Side-chain swaps in a minibinder against a type 4 pilus major pilin

A tyrosine stands out from a β-strand of the type 4 pilus major pilin of Enterobacterales, offering its aromatic ring on a surface that also carries methionines, small polar residues and several acids. This surface is the target of a 77-residue minibinder. All structures here are predicted, and every judgement of binding is computed from them rather than measured.

Target sequence: MDKESRNITAIQAGVKSLYGGRAKISSLNTDSFIASKNAPDNMILDGKLVNEWKGNVSVEYSGNHGKYNIMYDAVPPDACAKLITAVSGNFVSITVYNDNGSTDVKNLEEGYGIDITKATAACASQESSTVMFTSII

Starting binder sequence: SLVEEVWRLIEEVENTYAKAVLRILIKKSPELAEEIKKLAKEILEKNIKSMEGIPELLRKFDEKYGKRLNYKIKIPN

Structure prediction before any mutation:
Amino acid sequence: MDKESRNITAIQAGVKSLYGGRAKISSLNTDSFIASKNAPDNMILDGKLVNEWKGNVSVEYSGNHGKYNIMYDAVPPDACAKLITAVSGNFVSITVYNDNGSTDVKNLEEGYGIDITKATAACASQESSTVMFTSII
Amino acid sequence: SLVEEVWRLIEEVENTYAKAVLRILIKKSPELAEEIKKLAKEILEKNIKSMEGIPELLRKFDEKYGKRLNYKIKIPN
Repeated sequence: MDKESRNITAIQAGVKSLYGGRAKISSLNTDSFIASKNAPDNMILDGKLVNEWKGNVSVEYSGNHGKYNIMYDAVPPDACAKLITAVSGNFVSITVYNDNGSTDVKNLEEGYGIDITKATAACASQESSTVMFTSII
Repeated sequence: SLVEEVWRLIEEVENTYAKAVLRILIKKSPELAEEIKKLAKEILEKNIKSMEGIPELLRKFDEKYGKRLNYKIKIPN
């Protein structure tokens, strides 16, 4: 748990280092991030970013100016809400995808901060979740 | 089966967001398996790997089939 919150923070620092002075975040994807030597070394397995649950981790331009996504796959139900809560302050929106569907648990553009009750409910699944964290640079 | 074929196709999708949405669609709406297959194939055949293309394809799918869904899929702008 604490390991993945530190990994997410390290990813954010790496993206800021890579693109903080550049105009063209639209080139950001996981492969270019790894190639730039800004990705956390402990997450790299066979040229990909993986989390401690062996889930794919991707880092990519959101399609929206100034924003990028960190996507976490295979997040266990018992870790999901704790991870979201631990890093929620760093992101403008957070969405959970699993067999409950898709659930926005934070969206500053729609006027709400982190909803811990909603995050807990969204993460309460018999399956692992995919979590999208959206940040500005 | 068609559903199992679609599951295997979805796992070939590289974009993590697109894969997550397709998994929800096939699990919750297996009766739309042929339509979901076409969506997954379009993503794969057009080699769409980024968020600059995926949301638009999903919005078009939602326009055609969204009324048959009893749930919402969040499609980011």

The tyrosine is the target's Tyr97. In the starting model, Tyr17, Ala20, Val21 and Ile24 of the binder's second helix gather around it, while Met51 of the fourth helix lies against target Glu60 and Ser62. Each round makes swaps in the template, meaning the best binder so far, and is judged against it.

1. The swaps V21E and R68K together are predicted to make the binder hold the target better. Glu21 rests against target Tyr97 as the valine did, and position 68 has no lasting contact before or after. Elsewhere, binder Tyr71 engages target Gly101 and Ser102, while binder Lys72 and Lys74 give up their backbone hydrogen bonds to that serine. Neither swap can be credited separately, and both enter the template.

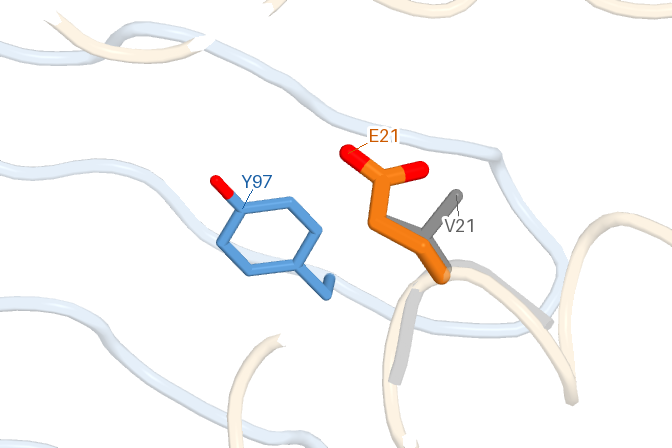
V21E beside target Tyr97, with the old side chain in gray, the new one in orange and the target residue in blue. Here and below, any dashes link polar atoms that lie close in one sampled model; some don't hold up in repeat predictions, and the text doesn't count them.

2. Where T16L is made, predicted affinity climbs steeply. The threonine hydrogen-bonds to target Asn56 and touches Met71 and Asp73. Leucine forgoes the bond but lies against all of these and target Val57, although binder Tyr17 loses touch with the methionine. A larger nonpolar side chain probably covers this patch more fully, and Leu16 is carried forward.

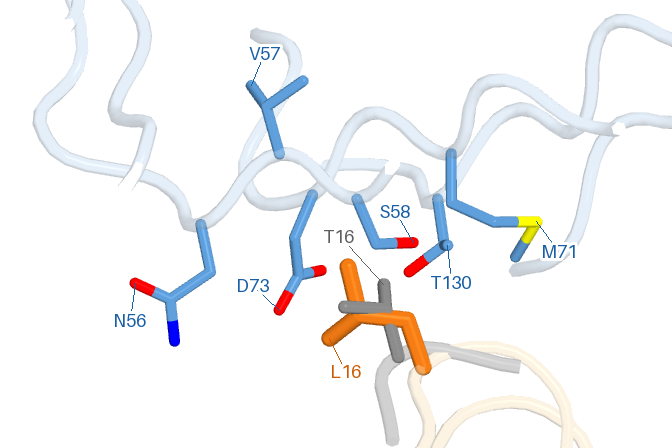
T16L among target Asn56, Val57, Ser58, Met71, Asp73 and Thr130.

3. Variant L58F behaves in the model as a compromised binder. Neither side chain at this fourth-helix position keeps in touch with the target, so the contacts do not explain the loss. The template is unchanged.

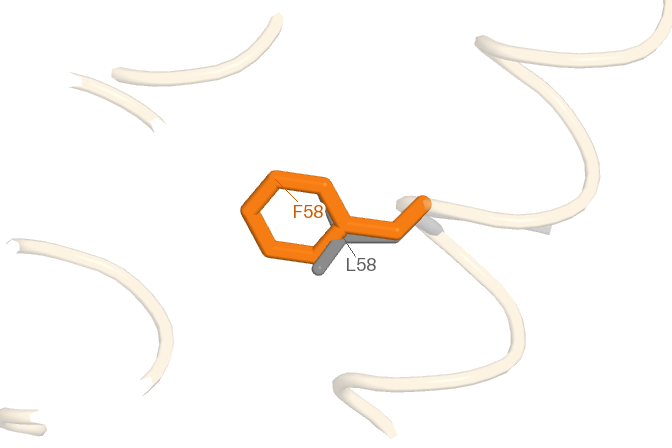
L58F, with no target residue near enough to be drawn.

4. Under N15H and L25I, the interface is expected to become neither stronger nor weaker. Histidine preserves the hydrogen bond from loop position 15 to target Glu60 and also leans on that residue, while position 25 stays out of the interface. Both swaps appear to conserve the existing roles, and neither is adopted.

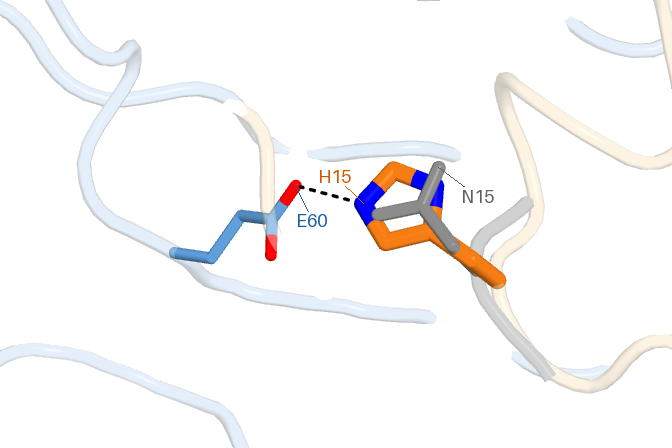
N15H next to target Glu60.

5. Applied to the template, Y17E and E52Q are predicted to be highly detrimental to binding. Binder Tyr17 sits against target Tyr97 and Met132, whereas glutamate only grazes target Ser62, Asn69 and Met132. Gln52 loses its predecessor's contact with target Tyr61. The binder also shifts, bringing its Glu14 near the like charge of target Glu60. Trading a ring for an acid on an acidic surface is a plausible cause, though not an isolated one, and the pair is discarded.

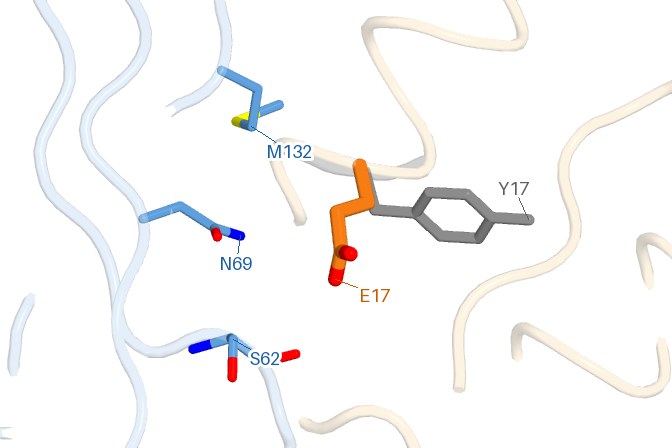
Y17E with target Ser62, Asn69 and Met132, the old binder superposed on the new pose.

6. A40V with P55K makes the design a better binder in the prediction. Position 40, in the third helix, remains out of contact. Lys55, unlike the proline, hydrogen-bonds to the backbone of target Ser62, and nearby binder Glu52 now meets target Gly63. The new bond, or relief from a proline in the fourth helix, may account for the gain, though Val40 could also contribute. Both swaps join the template.

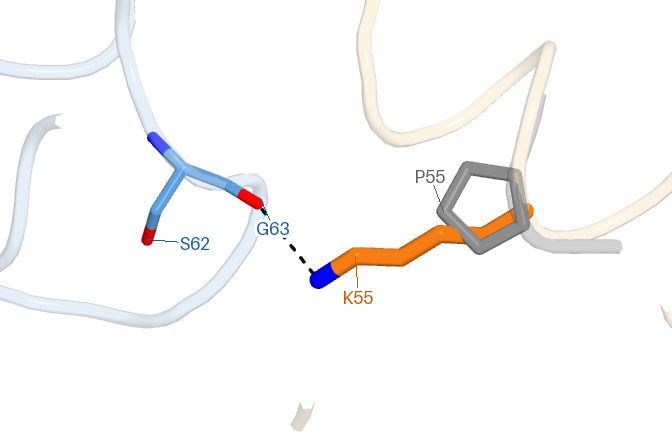
P55K near target Ser62 and Gly63.

7. Where E21V is made, computed affinity is essentially preserved. The restored valine touches target Tyr97 just as glutamate does. The charge therefore seems dispensable in this template, which cautions against attributing the first round's gain to V21E alone. Glu21 stays.

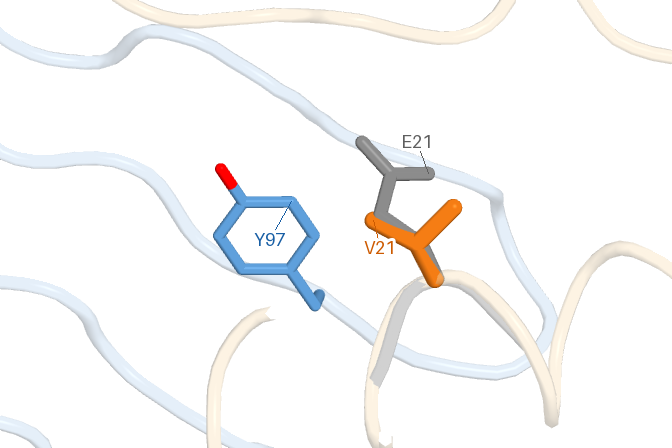
E21V alongside target Tyr97.

8. The variant bearing A20L and M51T is modelled as a severely compromised binder. Leu20 keeps the alanine's contacts with target Tyr97 and Thr130, but binder Leu16 parts from target Asn56 and Val57, and binder Tyr17 from target Tyr97. Thr51 hydrogen-bonds to target Glu60 in place of the methionine's packing across Glu60 and Ser62. Crowding at position 20 or lost coverage at 51 could be responsible, and neither swap is kept.

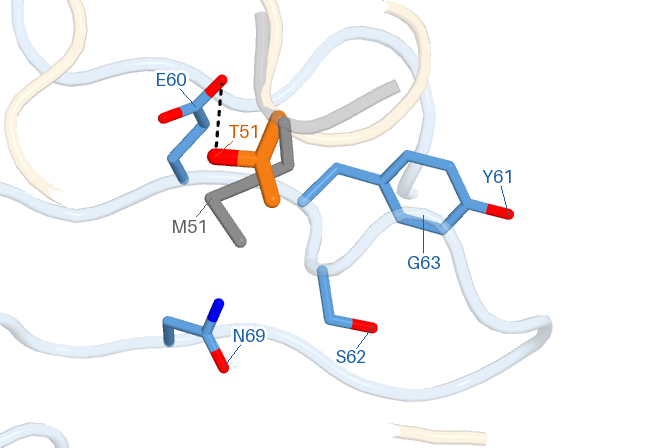
M51T with target Glu60, Tyr61, Ser62, Gly63 and Asn69.

9. Under K27R and E52R, the predicted interface stays about as strong. Arg27 maintains the salt bridge to target Glu127, as suits a conserved positive charge. Arg52 merely brushes target Tyr61 and Gly63, where the glutamate fits more closely, suggesting some tolerance at this position. The template stands.

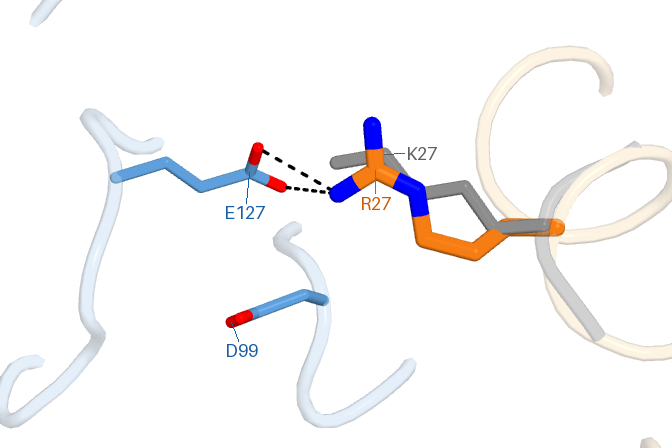
K27R near target Asp99 and Glu127.

10. Applied together, N15K and M51Q are predicted to harm binding greatly. Lys15 turns the hydrogen bond with target Glu60 into a salt bridge, while Gln51 retains contact with target Ser62 but no longer covers Glu60. The new charge pair apparently cannot make up for the methionine, or carries a cost of its own. Both are dropped.

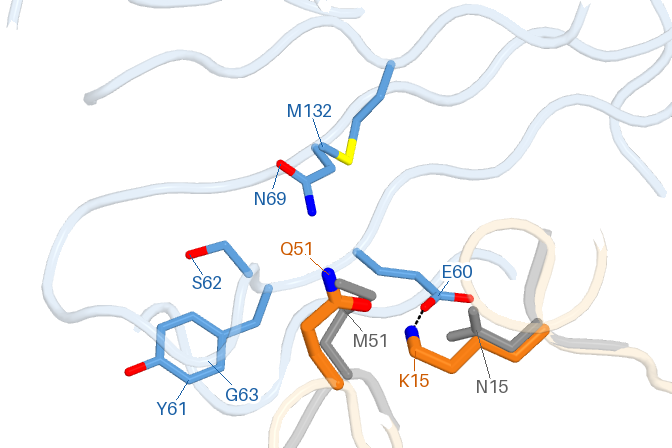
M51Q and N15K among target Glu60, Tyr61, Ser62, Gly63, Asn69 and Met132.

11. K49L with Y71F is computed to make the design bind far worse. Loop position 49 only skims the target in either form. Phe71 lacks the tyrosine's hydroxyl and loses both the hydrogen bond to target Ser102 and the contact with Gly101, and the binder settles in a different position. The hydroxyl may help to locate the binder, although K49L cannot be excluded as a cause. The template keeps Lys49 and Tyr71.

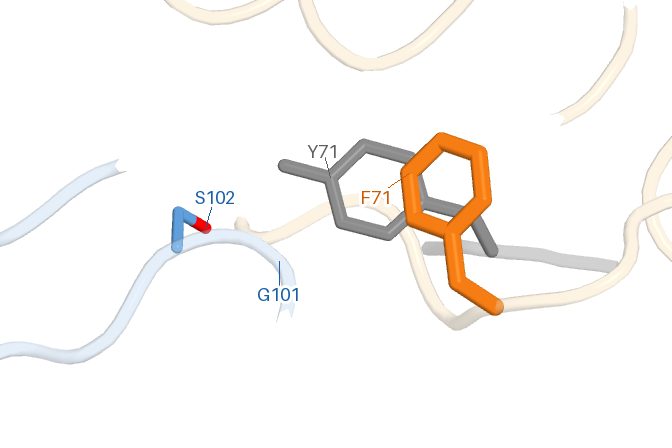
Y71F beside target Gly101 and Ser102.

12. Where R23H and I24T are made, modelled affinity falls. Binder Arg23 forms a salt bridge with target Asp73 and a hydrogen bond with Thr130, and the shorter, mostly neutral histidine makes neither. Thr24 still meets target Gly101 but loses the isoleucine's contact with Tyr97. Either loss could matter, and the pair is set aside.

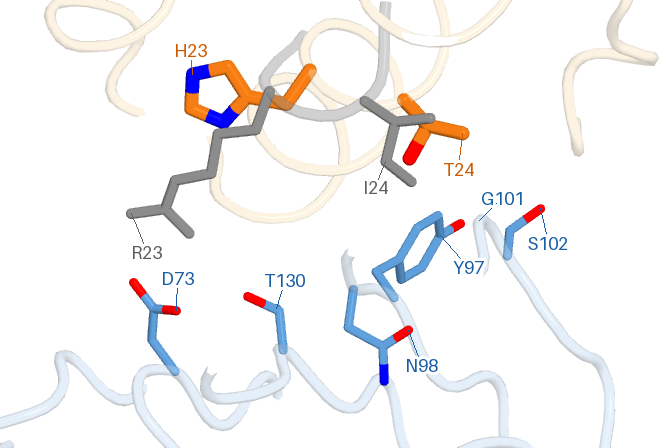
I24T and R23H with target Asp73, Tyr97, Asn98, Gly101, Ser102 and Thr130.

13. The variant with K27M and P76D behaves as a poorer binder in the prediction. Met27 lies against target Asp99 but cannot keep the lysine's salt bridge to Glu127. Asp76 exchanges the proline's contact with target Met132 for a backbone hydrogen bond to Asn64. The new interactions seem not to repay those surrendered, and neither swap is retained.

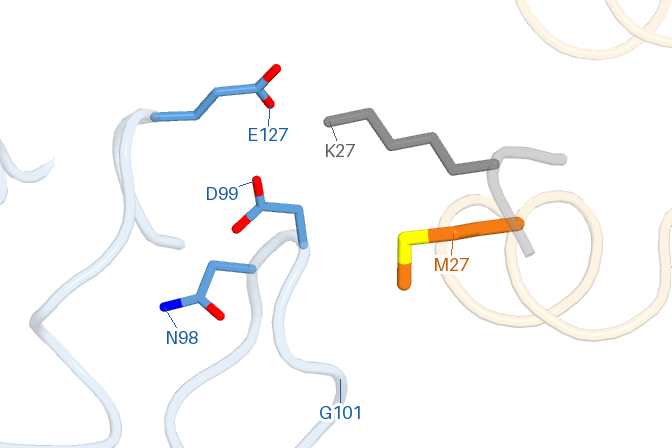
K27M near target Asn98, Asp99, Gly101 and Glu127.

14. Under I24H, the interface is expected to become much weaker. Histidine keeps touching target Gly101 and gains a hydrogen bond to the backbone of Asn98, but leaves Tyr97. Binder Arg23 and Lys28 also lose hydrogen bonds to the target. As the only swap, it suggests that a nonpolar fit against the tyrosine ring is worth more than an added polar bond. Ile24 remains.

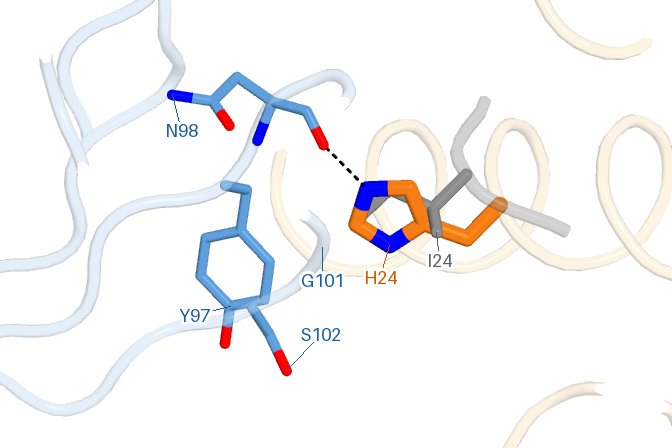
I24H among target Tyr97, Asn98, Gly101 and Ser102.

15. Applied to the template, G53D and L58F are predicted to be neutral for binding. Neither fourth-helix position engages the target before or after. L58F alone is unfavorable in round 3, so Asp53 or the intervening template changes may offset it, but the contacts offer no explanation. Neither is taken up.

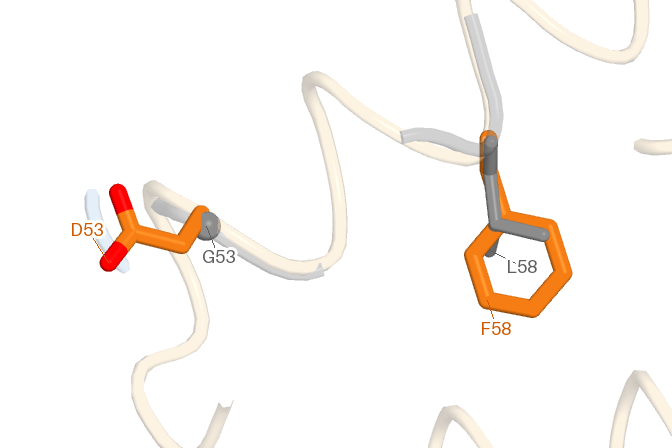
G53D and L58F, with no target residue close enough to appear.

16. M51S is predicted to make the design bind far worse. Like threonine before it, serine hydrogen-bonds to target Glu60 but gives up the methionine's packing over Glu60 and Ser62. Here position 51 is changed alone, supporting the inference that a long nonpolar side chain matters more than these bonds. Met51 is retained.

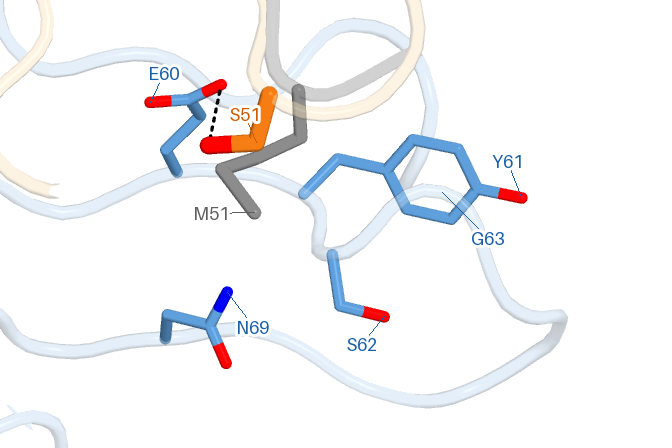
M51S with target Glu60, Tyr61, Ser62, Gly63 and Asn69.

17. Where K28N and M51Q are made, predicted affinity drops sharply. The shorter Asn28 loses the lysine's hydrogen bond to the backbone of target Asp99. Gln51 bonds to target Asn69 and, through its own backbone, to Glu60, without reproducing the methionine's packing. Similar length thus seems insufficient at position 51, although K28N may share the blame. The template is unchanged.

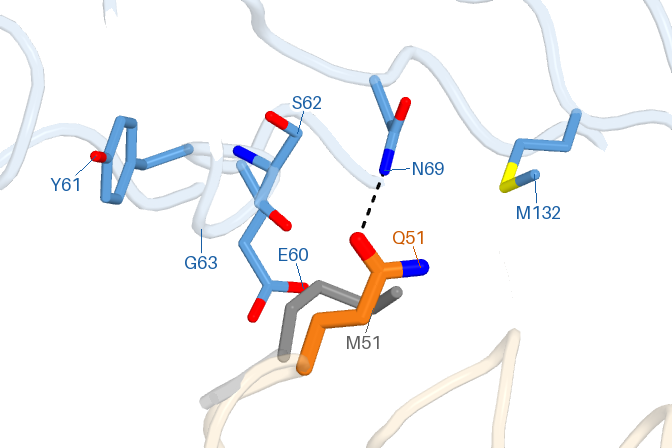
M51Q among target Glu60, Tyr61, Ser62, Gly63, Asn69 and Met132.

18. The variant combining L16H and R23H is modelled as a weakened binder. His16 keeps most of the leucine's neighbors and hydrogen-bonds to target Ser58 and Asp73, but loses Val57. His23 again forfeits the arginine's links to target Asp73 and Thr130. That loss could explain the result, leaving the effect of His16 uncertain, and neither swap is kept.

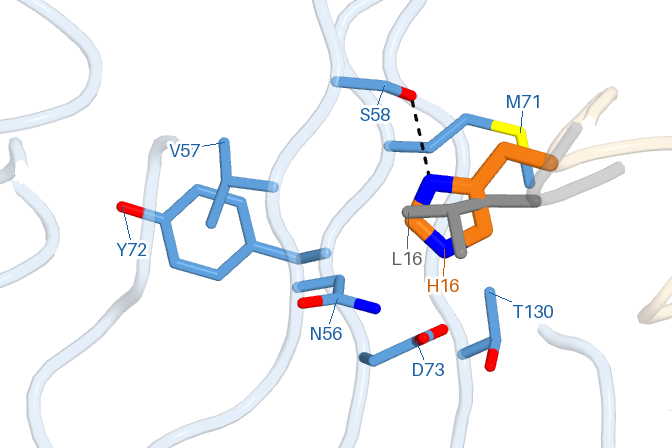
L16H with target Asn56, Val57, Ser58, Met71, Tyr72, Asp73 and Thr130.

The best design overall is the template formed in round 6. It carries T16L, V21E, A40V, P55K and R68K, and is predicted to bind far better than the starting binder, through a confidently modelled interface.

Final binder sequence: SLVEEVWRLIEEVENLYAKAELRILIKKSPELAEEIKKLVKEILEKNIKSMEGIKELLRKFDEKYGKKLNYKIKIPN

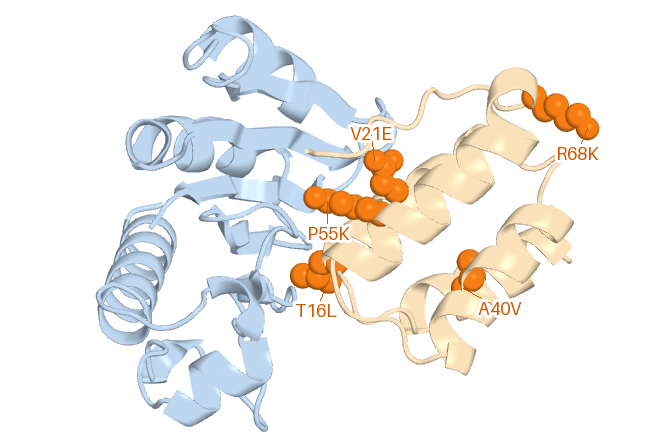
The whole final complex, with the target in pale blue, the binder in pale orange and the side chains that differ from the start as orange spheres.

For this target, the predictions favor nonpolar side chains fitted closely to a largely polar surface. The clearest evidence, from single swaps, supports leucine at binder position 16 over target Val57 and Met71, isoleucine at 24 against target Tyr97, and methionine at 51 across target Glu60 and Ser62.

Paired swaps give more tentative support to an aromatic residue at binder position 17 and a small one at 20. They also favor polar links from binder Arg23 to target Asp73, from a positive residue at 27 to target Glu127, from binder Lys28 and Lys55 to the target's loop backbones, and from binder Tyr71 to target Ser102. Binder position 21 accepts either valine or glutamate. The predictions argue against shortening the basic side chains of the second helix or placing an acid at 17, and most strongly against exchanging nonpolar packing at 24 or 51 for hydrogen bonds.